Biochemist: Which surface does this nanobody cover? Its target is a response regulator from Cyanophyceae, possibly a single domain of it.

The target sequence is: MNEICVHPDQCLAGIQVLLVEDEVDVAFLLQFILKNAGAEVVWVRSVSKAFEQLQYSQPDILVCDVKLPDQNGDRLIQQIRQLEMGTSLHLPAIALSSYTREISAEKMIKAGFERFLPKDFDAEQLISSVLALI

The starting nanobody is: EVQLVESGGGLVQPGGSLTLSCAASGFTFSSYIMAWYRQAPGKKRELVAGITTGSSTIYMDSVKGRFTISRDNAKNSVYLQMNSLRAEDTAVYYCARISDDLEGGLGEADSWGQGTLVTVSS

Structure prediction before any mutation:
């Protein structure tokens, strides 16, 4: 129902996104898409930095590259899901990949991501994926 | 020391064109995302256009199709071609370098030029 945004510049107003991406060009483009839709974006470049950030803030959604310099994104989401066990808390999460294989998508969903999005998406695909989960 | 020097601003009539230039020094230019921002009187500074290290580009909606950002890494320069100018494009335009290596500051401008004024008036 709320996957279609009536006011494109306000779709994500008030939403904080934790973006985990080590490639600066990709992260800049992703931040532009998300901020142009009204989101606040906190960008970190590694799994360890994402976990540090989660100690100090409560983002509404995680957007995470599957390949990161210290660990893969599946390790981050597995740790998050383990911490959520026995609580009412849940952090929605989208996995991103610059190189897509069918097995990779299935593995990321099994690890705990709700969506898998290849990085060749357009801005509307990213925004609608976020809207579907918040 | 990082230096960004803008030029090319001026007075132009609606529908006219201007090319802004930004000469960069003091850093490895080709390794940084570069951007143009603008600030109109009484308004907050806003991103107009950006260009990545791989030359992918972004534009704010109101300038898409009218403005073109480009870079020349051999000349350490970034450009903004502005066509079909409108009164609402009147602003001080700033060249900026986008931070790539600071937590909490990544994706933000970390260095600015002095600005160049563009006035669109009949």
């Amino acid at each position: 129902m709320n996957e279609i945004c009536v006011h494109p510049d306000q779709c994500l107003a008030g939403i904080q996104v934790l973006l985990v991406e080590d490639e600066v060009d990709v992260a800049f483009l992703l931040q532009f898409i998300l901020k142009n839709a009204g989101a606040e974006v906190v960008w970190v470049r590694s799994v360890s930095k994402a976990f540090e950030q989660l100690q100090y803030s409560q983002p509404d959604i995680l957007v995470c590259d599957v390949k990161l310099p210290d660990q893969n994104g599946d390790r981050l989401i597995q740790q998050i899901r383990q911490l959520e066990m026995g609580t009412s808390l849940h952090l929605p999460a989208i996995a991103l990949s610059s190189y897509t294989r069918e097995i990779s998508a299935e593995k990321m969903i099994k690890a705990g991501f709700e969506r898998f999005l290849p990085k060749d998406f357009d801005a509307e695909q990213l925004i609608s994926s976020v809207l579907a989960l918040i | 020391e990082v230096q960004l020097v803008e030029s090319g601003g001026g007075l132009v009539q609606p529908g006219g064109s201007l090319t802004l230039s930004c000469a960069a020094s003091g850093f490895t230019f080709s390794s940084y995302i570069m951007a143009w921002y603008r600030q109109a009187p009484g308004k907050k500074r806003e991103l107009v256009a950006g260009i990545t290290t791989g030359s992918s580009t972004i534009y704010m909606d109101s300038v898409k199709g009218r403005f073109t950002i480009s870079r020349d890494n051999a000349k350490n320069s970034v450009y903004l071609q502005m066509n079909s100018l409108r009164a609402e494009d009147t602003a001080v335009y700033y060249c900026a370098r986008i931070s790539d290596d600071l937590e909490g500051g990544l994706g933000e401008a970390d260095s600015w030029g002095q600005g160049t004024l563009v006035t669109v008036s009949s």

Structural biologist: It covers a helix bearing the target's V24, D25, F28, L29 and F32, and reaches W43 on a strand and R45 in a loop. Numbering is sequential along each chain and follows no antibody scheme. All structures here are models, and every effect on binding is computed from them, not measured.

Biochemist: What happens with G50E and I58L in the binder's CDR2?

Structural biologist: Predicted binding is much weaker, so the starting design stays. G50 only grazes target F28, while I58 rests against F28 and F32. The variant has no reliable pose. A charged glutamate may fit poorly beside those rings, but the two changes cannot be separated.

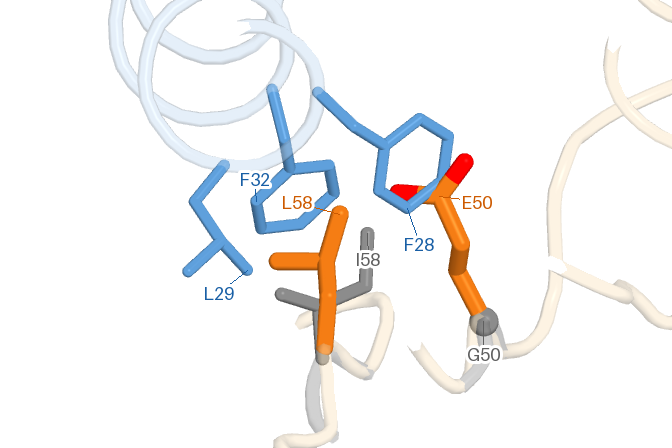
G50E and I58L are overlaid on the earlier pose near target F28, L29 and F32, with old side chains gray, new ones orange and target residues blue. These views use one predicted model apiece and draw its polar contacts as dashes; the description keeps to bonds found in a majority of the models.

Biochemist: And D101P, E103G and L106P in CDR3?

Structural biologist: The modelled interaction gets far weaker. D101 and E103 have no stable target contacts to lose, but L106 lies against target W43 and R45. The variant cannot be placed with confidence; two prolines and a glycine may reshape the loop.

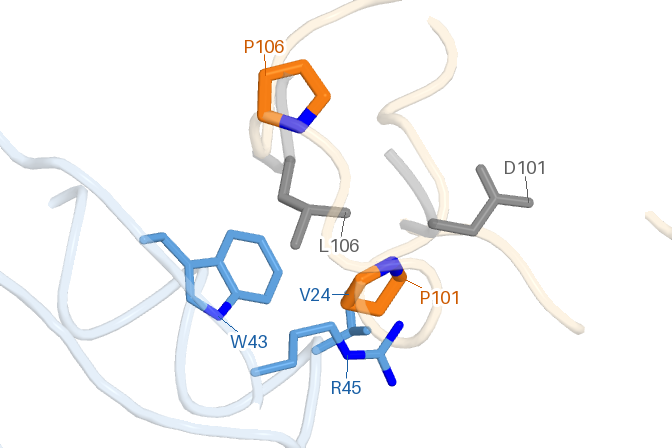
D101P and L106P are overlaid on the earlier pose beside target V24, W43 and R45.

Biochemist: What about I58V, L102E and L106V?

Structural biologist: Predicted binding is much stronger, making this the best design so far. V58 still meets target F28 and F32, while V106 keeps W43 but loses R45. Where L102 has no steady partner, E102 hydrogen-bonds to the target's R45 backbone and lies against R45 and K49. Binder E103 also gains a salt bridge to K49. Acidic residues plausibly suit this basic patch, though no single change can take the credit.

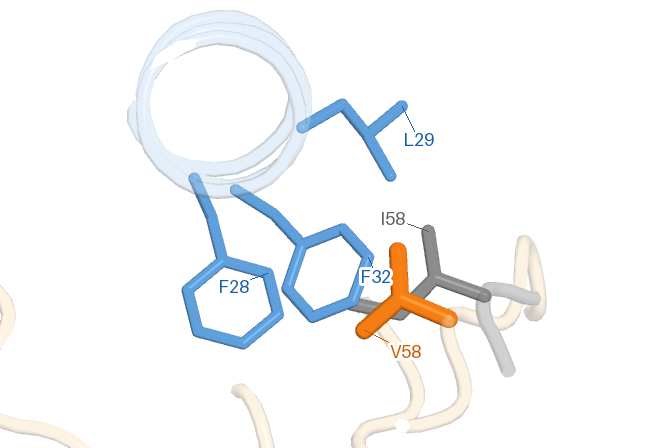
I58V is shown with target F28, L29 and F32.

Biochemist: With those carried forward, what do Y59V and I98Y do?

Structural biologist: They are computed to be strongly unfavorable. Position 59 still brushes target F32 and position 98 still meets F28, but binder S56 loses its contact with target L29. The bulkier tyrosine might disturb the fit, although the contacts hardly explain so large a loss.

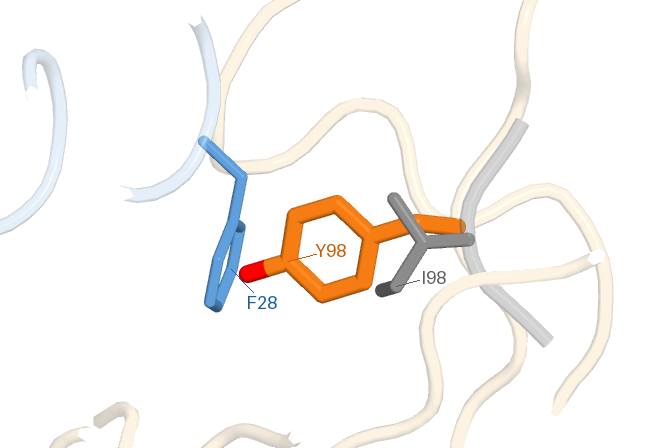
I98Y is shown beside target F28.

Biochemist: How do D100T and V106L fare?

Structural biologist: Predicted binding is improved, and this becomes the best design so far. T100 stays against target V24 but gives up a backbone hydrogen bond to R45. The restored L106 reaches both W43 and R45 on the target, where valine reaches only W43. That extra reach may outweigh the lost bond.

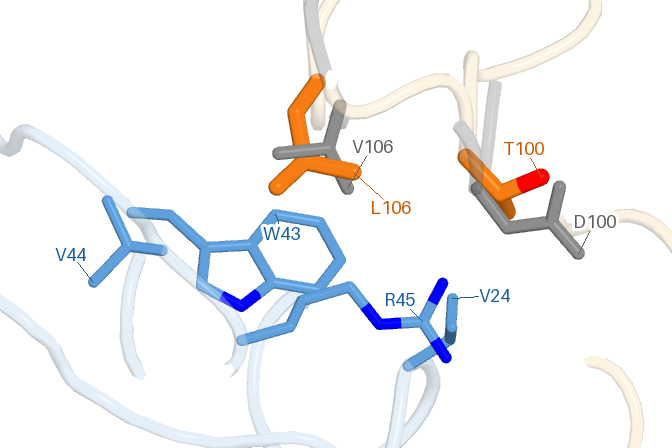
D100T and V106L appear with target V24, W43, V44 and R45.

Biochemist: Building on that, what about I33R in CDR1 with T52N?

Structural biologist: Predicted binding is greatly reduced. I33 covers target V24 and F28, and T52 hydrogen-bonds to target D25 while touching L29. No dependable pose emerges for the variant, so I can only infer that a charge on the hydrophobic patch, altered geometry at D25, or both are costly.

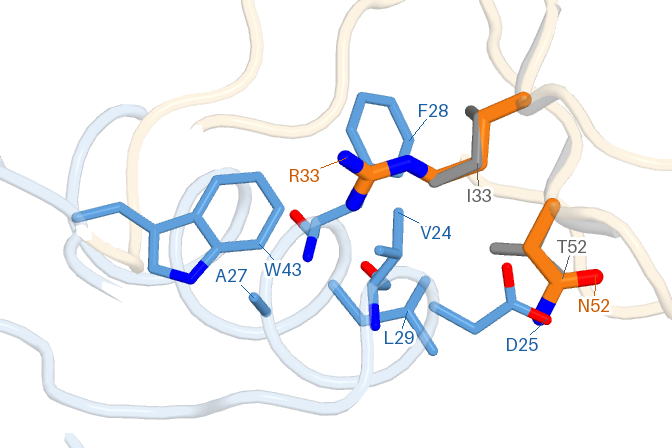
I33R and T52N are overlaid on the earlier pose among target V24, D25, A27, F28, L29 and W43.

Biochemist: And V58I with I98V?

Structural biologist: The modelled interaction gets weaker. Both positions keep touching target F28, and 58 keeps F32, but the salt bridge between binder E108 and target K35 disappears. Adding a carbon at one site and removing one at the other may alter how the binder sits on the helix.

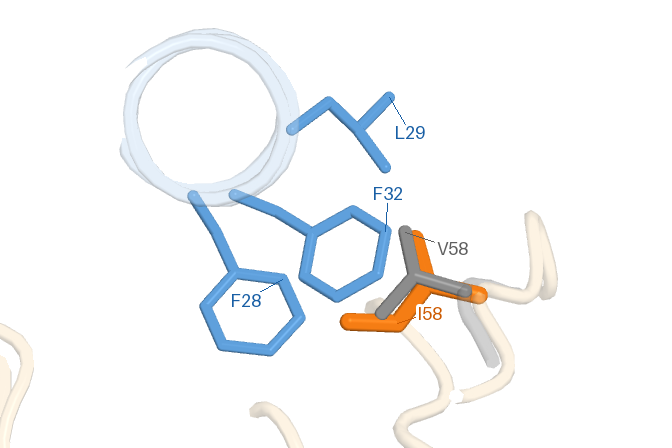
V58I is shown with target F28, L29 and F32.

Biochemist: What comes of S56V and Y59M?

Structural biologist: They are expected to reduce affinity. Valine meets target L29 as serine does, and methionine skims F32 as tyrosine does, so the contacts offer no explanation.

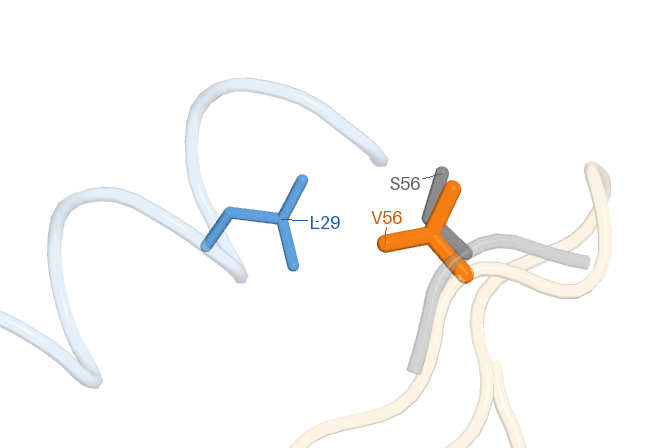
S56V is shown beside target L29.

Biochemist: How about T52M, Y59A and S99K?

Structural biologist: Predicted binding is far weaker, and the binder adopts a different pose. M52 spreads over target D25, F28, L29 and F32 but has no hydroxyl to bond with D25. Positions 59 and 99 lose their faint contacts with target F32 and W43, respectively. Broader hydrophobic contact may be a poor substitute for that hydrogen bond.

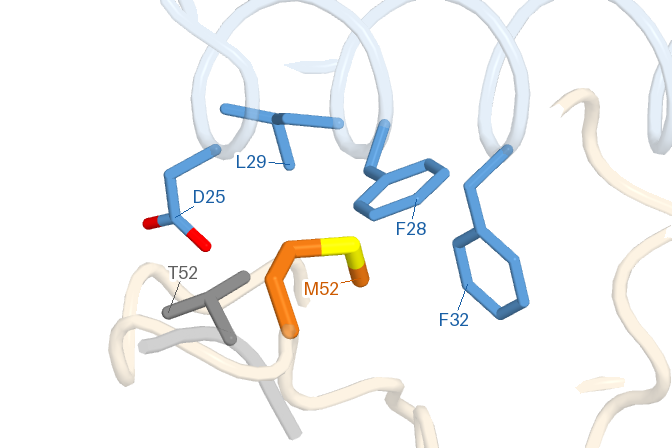
T52M appears with target D25, F28, L29 and F32.

Biochemist: What do V58A, E102S and L106P give?

Structural biologist: Predicted binding is reduced. A58 keeps target F32 but loses F28, P106 keeps W43 but loses R45, and S102 still touches R45. Binder D61 gains a backbone hydrogen bond to target N36, apparently too little to offset the thinner packing.

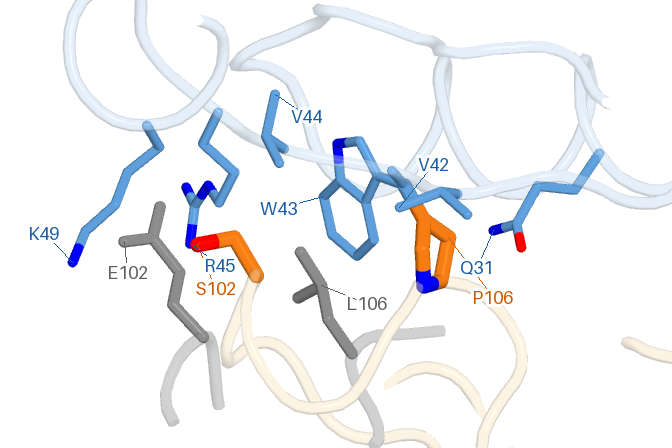
E102S and L106P appear with target Q31, V42, W43, V44, R45 and K49.

Biochemist: And T52H, Y59L and I98M?

Structural biologist: The modelled interaction gets much weaker, in a different pose. H52 meets target F28 instead of D25 and L29, position 98 moves from F28 to F32, and L59 has no stable contact. Losing the bond to D25 may again contribute.

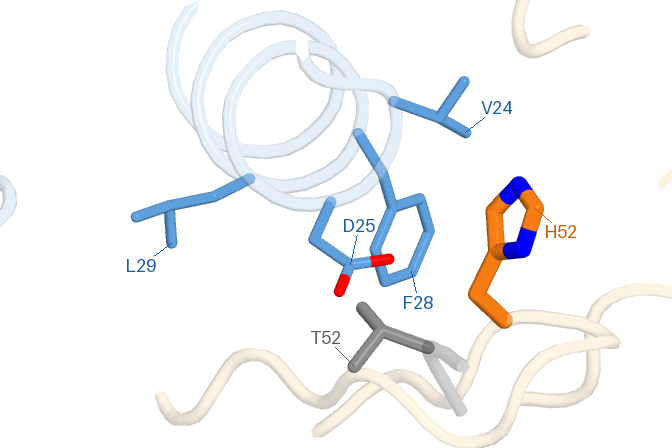
T52H is shown with target V24, D25, F28 and L29.

Biochemist: What about I33W, T52R and Y59F?

Structural biologist: That design is computed to be highly unfavorable. W33 still covers target V24 and F28, F59 loses the light touch on F32, and R52 forms a salt bridge with D25. However, the pose shifts, and binder T53 loses its hydrogen bonds and packing with D25. A long arginine may satisfy the charge while displacing the loop around it.

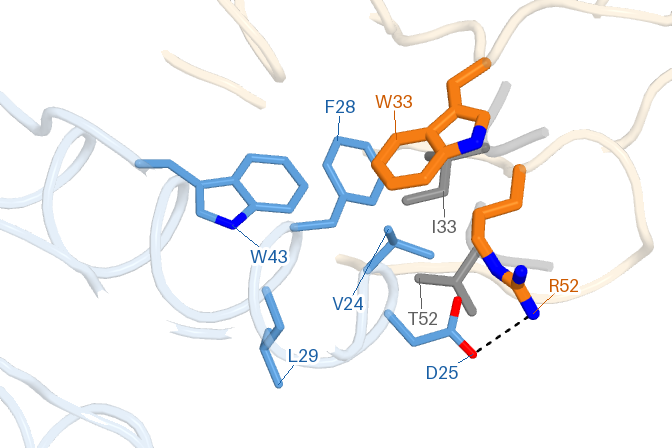
I33W and T52R appear with target V24, D25, F28, L29 and W43.

Biochemist: How do S56I and E103D compare?

Structural biologist: Predicted binding is essentially unchanged, so neither is kept. I56 touches target L29 as serine does. D103 makes a salt bridge with target K49, which E103 only grazes in the best design so far. Such pairs often gain little because water competes for both charges, which may apply here.

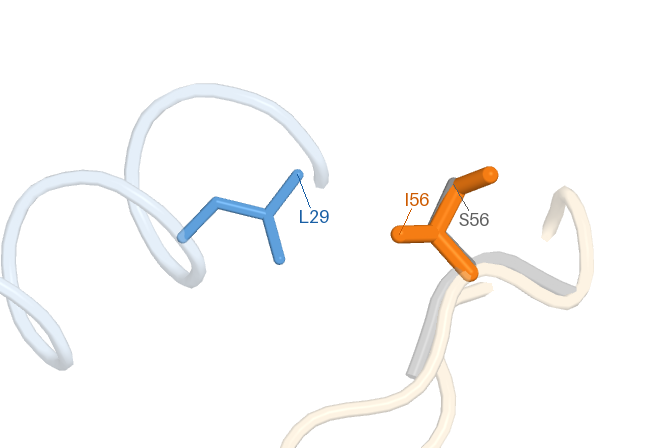
S56I is shown beside target L29.

Biochemist: And S56L with E102S?

Structural biologist: Predicted binding is weaker. L56 maintains the contact with target L29, while position 102 loses its hold on R45. That fits a preference for glutamate near the basic patch, but the leucine could also be responsible.

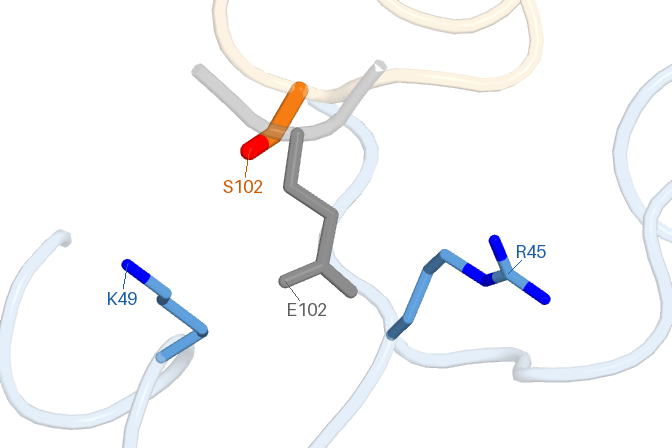
E102S is shown with target R45 and K49.

Biochemist: What happens with S56R and L106P?

Structural biologist: The pair is expected to reduce affinity. R56 still meets target L29. P106 keeps target W43 and trades R45 for A27, F28 and a backbone hydrogen bond to Q31. These new contacts may reflect a rearranged loop that fits less well.

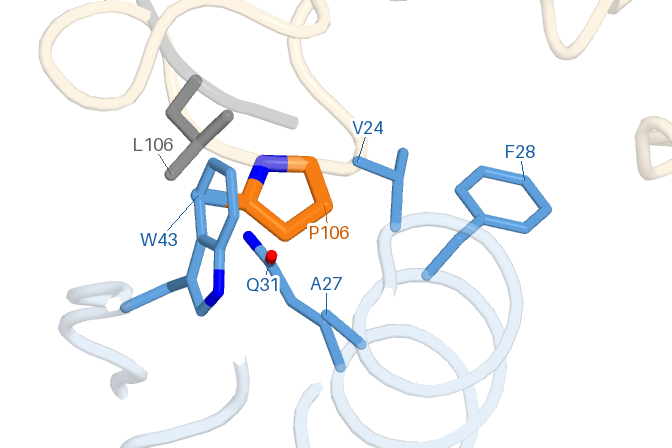
L106P appears with target V24, A27, F28, Q31 and W43, with the old binder overlaid on the new pose.

Biochemist: What about T100D and E103Y?

Structural biologist: The modelled interaction stays about the same, and neither change is carried forward. D100 keeps target V24 and regains the backbone hydrogen bond to R45, while Y103 settles against K49. This hints that V106L drives the earlier gain with D100T, though no design isolates it.

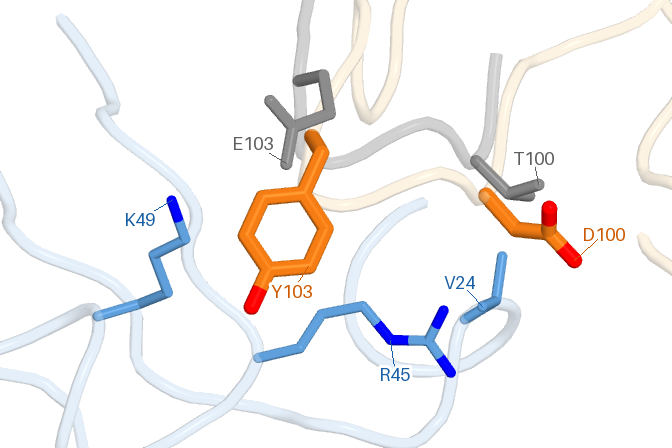
T100D and E103Y appear with target V24, R45 and K49.

Biochemist: And E103Y with G104V?

Structural biologist: Predicted binding is again about unchanged, so the best design so far stands. Here Y103 only brushes target K49, like the glutamate it replaces, and position 104 has no steady contact either way. Binder E102 gains a salt bridge to K49 without evident net benefit.

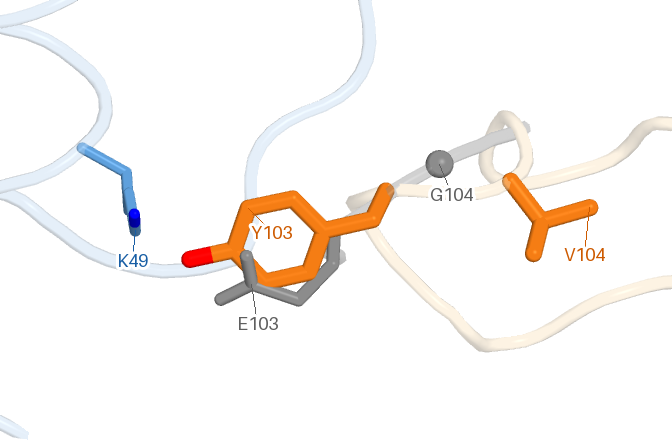
E103Y and G104V are shown with target K49.

Biochemist: How do I33V, G54Y and Y59N fare?

Structural biologist: They are computed to be unfavorable. The shorter V33 keeps target F28 but loses V24. Y54 preserves the backbone hydrogen bond to target D25 and N59 still skims F32, yet binder T52 loses its own bond to D25. Either loss could matter.

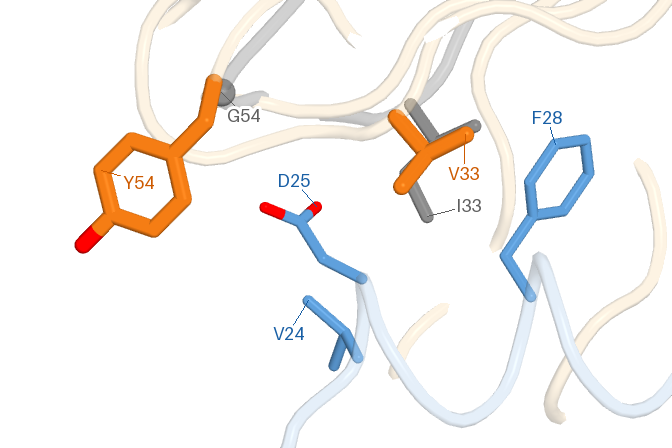
I33V and G54Y appear with target V24, D25 and F28.

Biochemist: Which design comes out best overall?

Structural biologist: The one carrying I58V, D100T and L102E, with leucine back at 106. Its predicted binding is much stronger than the starting design's, though the modelled interface is only moderately confident.

Its sequence is: EVQLVESGGGLVQPGGSLTLSCAASGFTFSSYIMAWYRQAPGKKRELVAGITTGSSTVYMDSVKGRFTISRDNAKNSVYLQMNSLRAEDTAVYYCARISTDEEGGLGEADSWGQGTLVTVSS

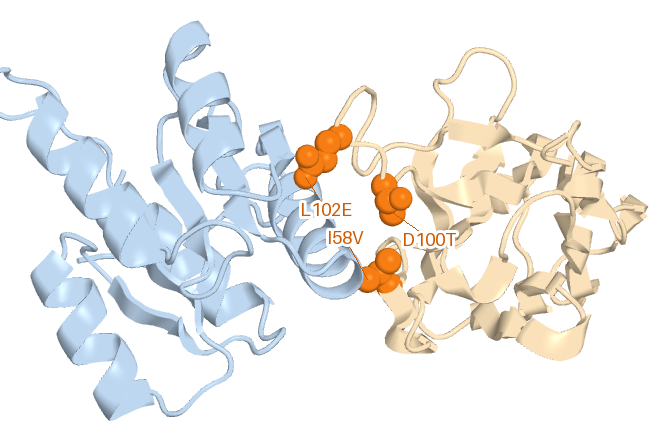
The whole complex shows the target in pale blue and the binder in pale orange, with I58V, D100T and L102E as orange spheres.

Biochemist: So what does this target want from a binder?

Structural biologist: The predictions favor moderately sized aliphatic side chains over the target's V24, F28 and F32, supplied by binder I33, V58, I98 and framework L47. Around target D25, they favor a compact hydrogen-bonding loop of T52, T53 and G54. In CDR3, they favor leucine at 106 spanning target W43 and R45, and glutamate at 102 beside R45, while E108 pairs with target K35. Binder positions 100, 103 and 104 appear more tolerant.

They argue against replacing T52, putting charge or bulk at 33 or 50, resizing I98, or placing proline at 106, and larger residues at 56 show no advantage. Because every design combines changes, each of these preferences remains an inference.